# Minibinder variants against a bacterial ATP-grasp domain-containing protein

Target sequence: MDYREVIKKACAEGRQLIPEYEAYTVCASFGIPYPETRFVRSRREAEKAGEELGYPLVIKIVSPEIVHKSDVGGVIVGIRDQEELRTGYDKLTAHVTEKLGIVPIDGVLVQKEMAKGVEVVVGGIRNEEFGPVVMFGSGGILIEVFKDVSFRMVPMEKEEALRQMEETQAYKILNGVRGAKACNLDALADLIVNAGKLLSEIPEIDELDFNPVLAYPDGCVVVDARMVLSKTLRHGTFL

Starting binder sequence: MRRRFRFGDLSPEDLRRLIRFFRDDLDTLPLPDFAEALLEFISENFGFDPEDLDFSDVLAFLDILASFARMFRRRR

All structures and binding outcomes described here came from computational prediction, not from measurement.

## 1. P12V/A60G/I64V

In the binder's third helix, A60 lay against target E129 and F130, and I64 against target I125, N127, F130 and V133. P12, in the first helix, had no persistent contact. The variant was predicted to stabilize the complex and became the parent sequence.

V64 kept all four partners, G60 only grazed the target, and binder D63 gained a hydrogen bond to target N127. Smaller side chains may have let the helix settle closer, although no mutation was tested alone.

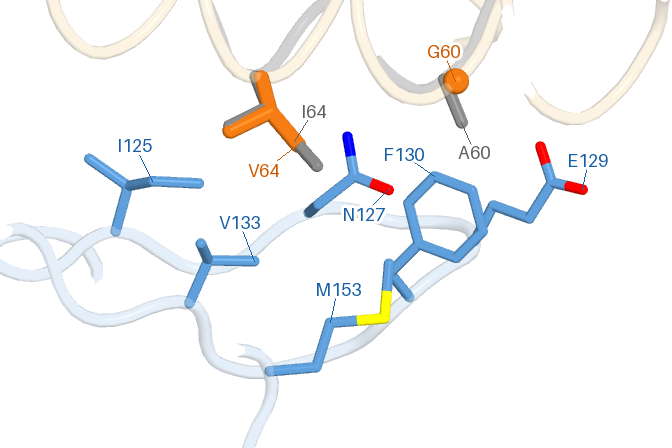
I64V and A60G near target I125, N127, E129 and F130, with old side chains in gray, new ones in orange and target residues in blue. Dashes in these pictures mark polar contacts in a single prediction; the text follows the consensus of the predictions, so the two can differ.

## 2. F61H/R76A

F61, in the third helix, rested on target F130 and M153, while the terminal R76 brushed target H68, D71 and L142. The modelled interface deteriorated sharply, and the parent was kept.

The variant could not be placed reliably. A polar histidine on a hydrophobic patch seems a likelier cause than trimming the lightly engaged tail.

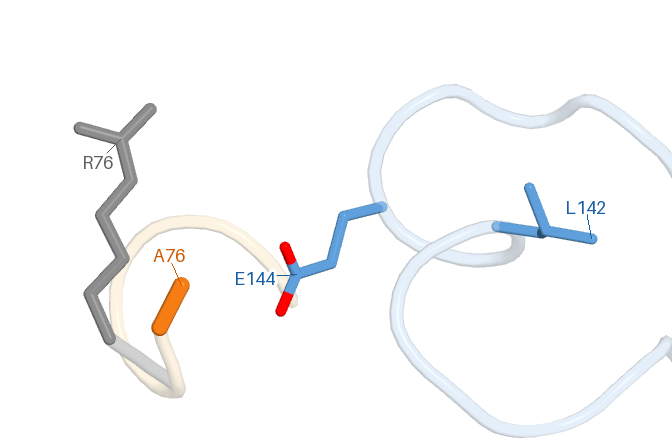
R76A with target L142 and E144.

## 3. D57N/A69S

Both sites lay in the third helix, where D57 skimmed target F130 and A69 had no steady partner. This pair was predicted to bind better and was carried forward.

N57 hydrogen-bonded to target E129, and S69 met target F146. A neutral amide plausibly suited the acidic E129 better than another carboxylate did. Nearby, binder F41 gained target F151 and binder F46 gained target F130, while binder F48 and F61 lost target M153 and F130, respectively. Binder N45 now bonded to the target F151 backbone through its side chain instead of its own backbone.

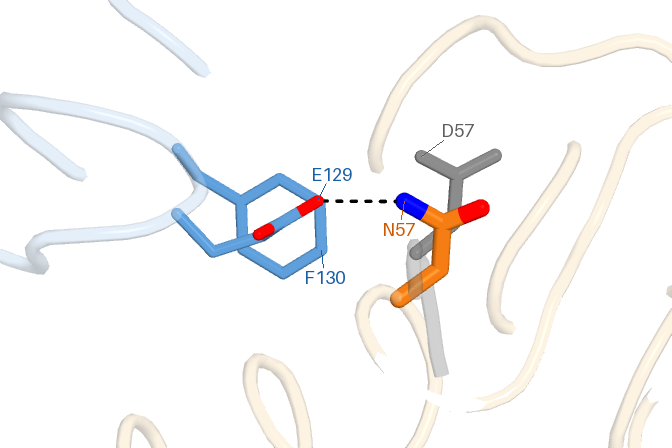
D57N with target E129 and F130.

## 4. R74T/R75W

At the end of the third helix, R74 formed a salt bridge with target E207 and a backbone hydrogen bond to target H68. R75 bridged to target D209 and D224 and hydrogen-bonded to the backbone of target D209 and N211, despite lying near target R226. Replacing both was predicted to destabilize the complex severely, so the parent stood.

The pose shifted. T74 kept the backbone bond, and W75 found target V67, V228, E207 and R226, but the salt bridges were gone. Neutral residues probably could not compensate at so acidic a site.

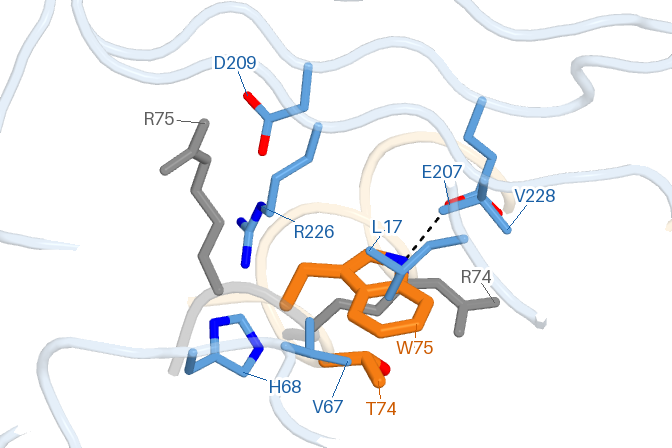
R74T and R75W with target H68, E207, D209, R226 and V228.

## 5. N45H/F68E

N45, in the second helix, touched target F151 and bonded to its backbone. F68, in the third, sat among target G123, G124, I125, M135, F146 and F151. Predicted binding was far worse, and neither mutation was kept.

No dependable pose emerged. F68E was the more probable cause, since it would put a charge in a nonpolar pocket whose glycines leave room for a flat ring.

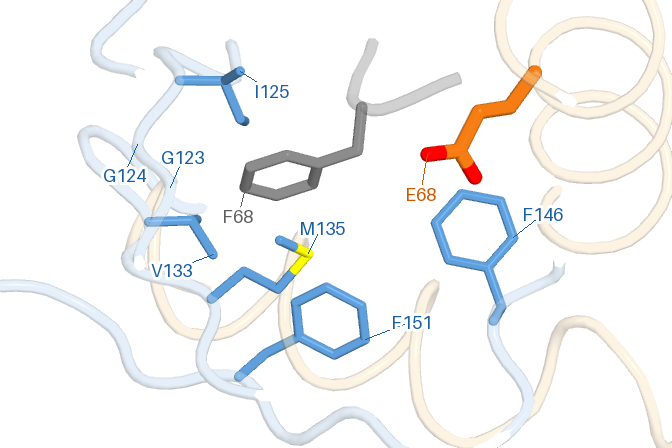
F68E, overlaid on the parent's pose, with target G123, G124, I125, M135, F146 and F151.

## 6. F21L/N45H/F72I

F21, in the first helix, touched target F146, and N45 held target F151. F72, in the third helix, lay against target M135, I143 and F146. The modelled interface deteriorated greatly, leaving the parent in place.

L21 lost contact, whereas I72 kept its partners and added target E144. H45 made hydrogen bonds to the backbone of target V149 and F151. Binder F41 and F46 lost contacts as binder F61 gained some. Removing two aromatic rings around target F146 may have loosened the packing.

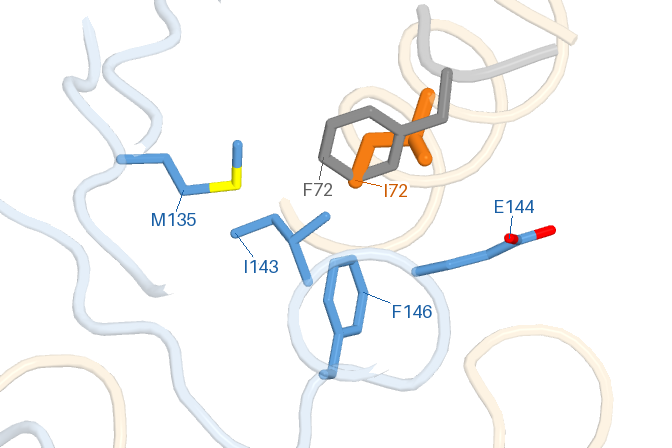
F72I with target M135, I143, E144 and F146.

## 7. R2Y/R74V

R2, near the binder's N-terminus, had no regular partner, while R74 engaged target H68 and E207. The variant was predicted to bind much worse and was discarded.

Y2 stayed uninvolved, and V74 only brushed target H68 and R226. Binder R75 also lost its bond to the target D209 backbone, and a new salt bridge from binder D24 to target K147 did not make up the difference. As in variant 4, losing the charge pair with target E207 probably mattered.

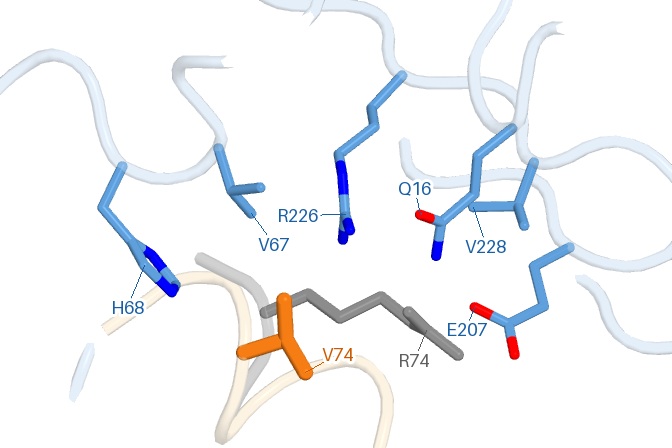
R74V with target H68, E207 and R226.

## 8. F48N/L65V/R73A

F48, in the loop after the second helix, lay on target F130. In the third helix, L65 contacted target F146 and F151, and R73 grazed target H68. Together the mutations were predicted to destabilize the complex heavily, and the parent was retained.

The model found no convincing placement. Making position 48 polar and shortening position 65 probably weakened two hydrophobic contacts at once.

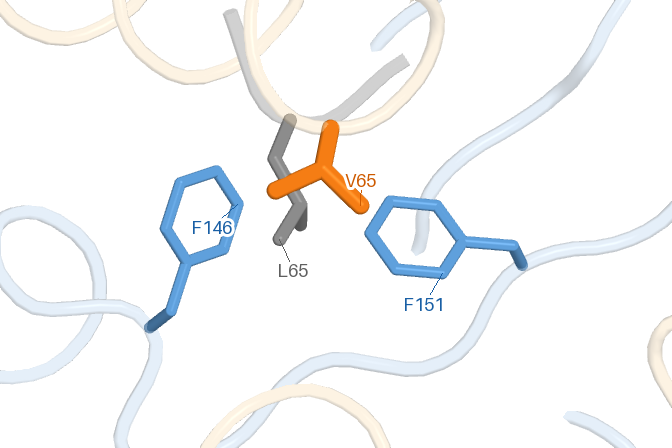
L65V with target F146 and F151.

## 9. E44R/S67M

E44, in the second helix, lay against the like-charged target E167, and S67, in the third, touched target I125. The modelled interface deteriorated, so the parent was unchanged.

R44 formed no salt bridge and hardly reached target E167, while M67 added target N127. The pose shifted, and binder F41 and N45 lost their packing on target F151, although N45 gained a backbone bond there. That rearrangement may have outweighed relief of the charge repulsion.

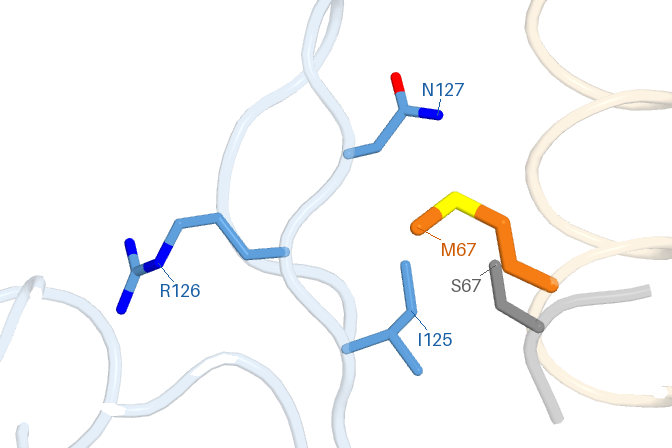
S67M with target I125, R126 and N127.

## 10. F46W/F68W

F46, in the second helix, nestled among target F130, V133, F151 and M153, and F68 occupied the pocket over target G123 and G124. The double tryptophan was predicted to bind far worse and was dropped.

No trustworthy pose was obtained. Both sites remained aromatic, which suggests that at least one could not accommodate the larger ring.

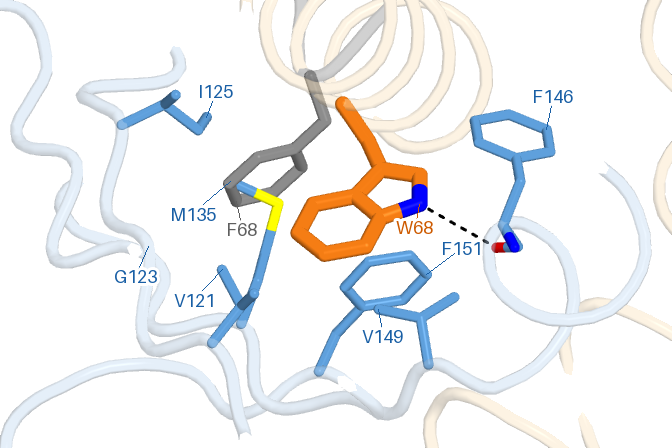
F68W with target G123, I125, M135, F146 and F151.

## 11. R23E/R75H

R23, in the first helix, made no lasting contact, while R75 held its network with target D209, N211 and D224. A less stable complex was predicted, and the parent remained.

E23 found no partner. H75 hydrogen-bonded to target D209 and R226 but formed neither salt bridge. The shorter, largely neutral histidine apparently replaced only part of what arginine supplied.

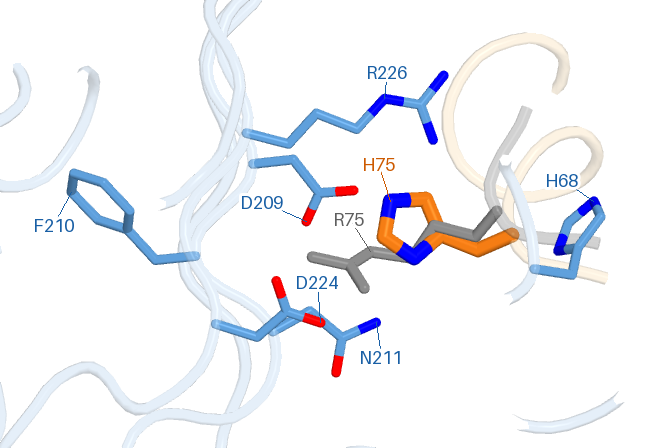
R75H with target D209, N211, D224 and R226.

## 12. R75H/R76Q

Here the mutation of R75, partner of target D209 and D224, was paired with one at R76, whose backbone bonded to target H68. Predicted binding was worse, and the variant was set aside.

H75 bonded to target D209 and touched target N211, while Q76 only skimmed target H68 and D71. Two setbacks sharing R75H pointed to the missing salt bridges as a common cause.

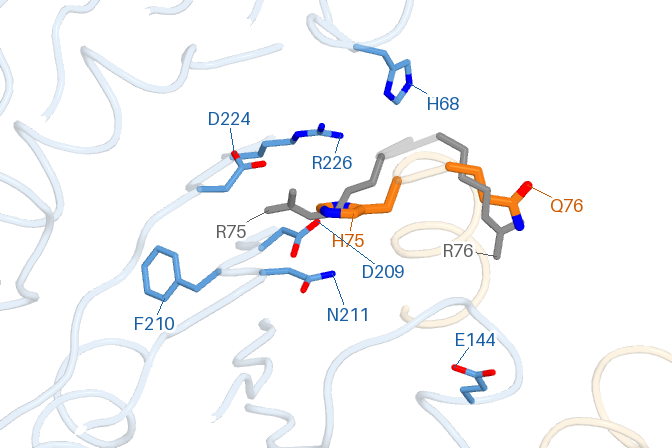
R75H and R76Q with target H68, D209, N211 and D224.

## 13. N57F/F72I

N57 hydrogen-bonded to target E129, and F72 contacted target M135, I143 and F146. The modelled interface deteriorated drastically, and the parent was kept.

The binder had no reliable position. Phenylalanine could not supply the side-chain bond to target E129, and F72I may have added to the damage, as it may have in variant 6.

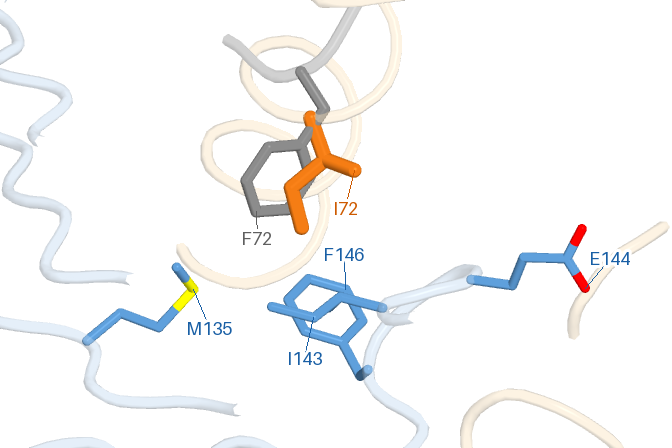
F72I with target M135, I143, E144 and F146.

## 14. G8E/V12A

Neither G8, in the N-terminal loop, nor V12, in the first helix, touched the target consistently. The mutations were predicted to stabilize the complex, and this variant became the parent sequence.

E8 and A12 made no steady contacts either, so the interface did not explain the gain. An effect on the binder's own fold was possible, as alanine favors helices more than valine does.

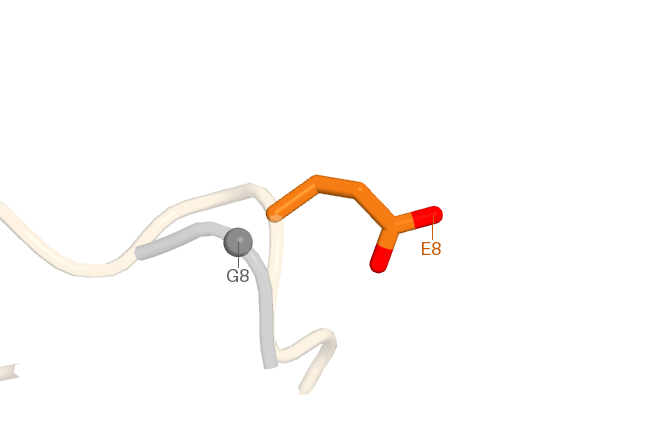
G8E, with no target residue near enough to be drawn.

## 15. S67R/F72L

In the new parent, S67 touched target I125, and F72 lay against target M135, I143 and E144. The variant was predicted to bind worse and was not adopted.

R67 gained salt bridges with target D206 and E207 and a bond to the target R126 backbone. L72 contacted target M135 and F146 but not I143 or E144. Binder V64, R75 and R76 also lost contacts, while binder F21, D63 and F68 gained some. The new charge pairs apparently did not offset the smaller residue at 72 or the disturbance around it.

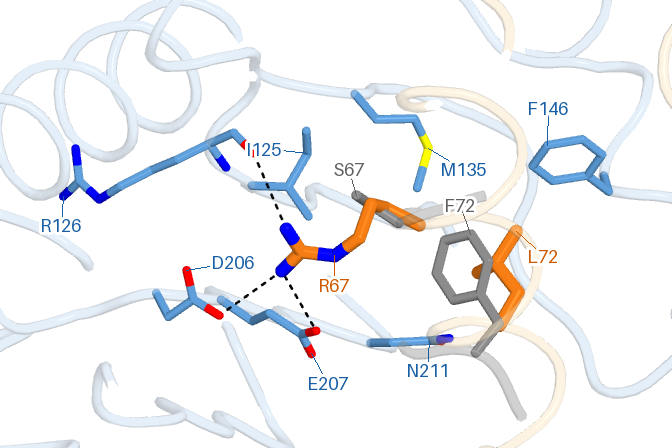
S67R and F72L with target R126, M135, F146, D206 and E207.

## 16. S56T/S67R/F72L

The same two mutations were joined by one at S56, a third-helix residue that hydrogen-bonded to target E129. Relative to the parent, the complex was predicted to be strongly destabilized, and the variant was rejected.

R67 and L72 behaved as before, but T56 scarcely touched target E129. Because only S56T distinguished this variant from the previous one, the larger decline probably reflected that lost bond.

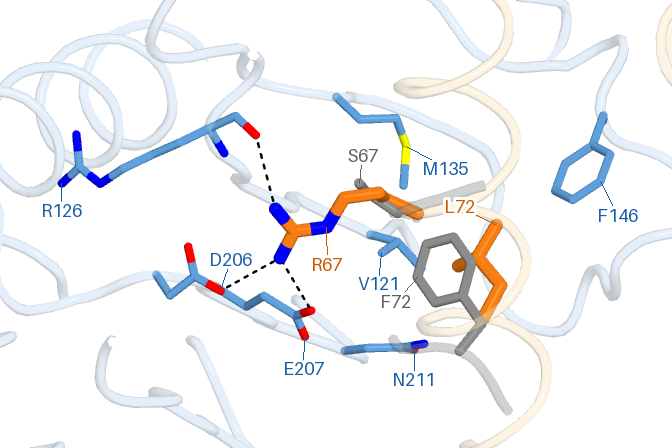
S67R and F72L with target V121, R126, M135, F146, D206 and E207.

## The resulting design and what the target favors

Variant 14 was the best overall, with a confidently modelled interface and far better predicted binding than the start. It carried G8E/P12A/D57N/A60G/I64V/A69S.

Final binder sequence: MRRRFRFEDLSAEDLRRLIRFFRDDLDTLPLPDFAEALLEFISENFGFDPEDLDFSNVLGFLDVLASFSRMFRRRR

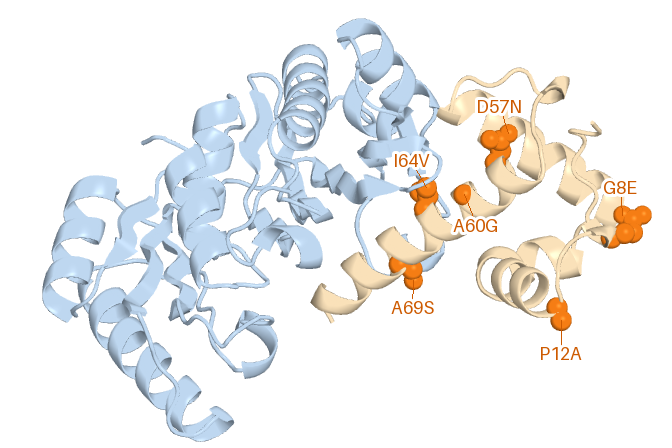
The whole final complex, with the target in pale blue, the binder in pale orange and side chains that differ from the start as orange spheres.

Since mutations were tested in groups, most preferences were inferred. The predictions favored a closely fitted hydrophobic core, with binder F46, F48, F61, V64, L65 and F68 covering target I125, F130, V133, F146 and F151, and binder F72 on target M135 and I143. Variants that made this core polar, enlarged F46 and F68 to tryptophan, or replaced F72 with an aliphatic residue all fared worse.

Around the core, the models favored neutral hydrogen-bond donors: binder S56 and N57 for target E129, and binder N45 for the target F151 backbone. Small residues at binder positions 60, 67 and 69 suited the best design, and neither methionine nor arginine at 67 appeared in an improved variant. At the C-terminal end, the predictions favored binder R74 for target E207 and binder R75 for target D209 and D224, and disfavored every variant that gave up those salt bridges.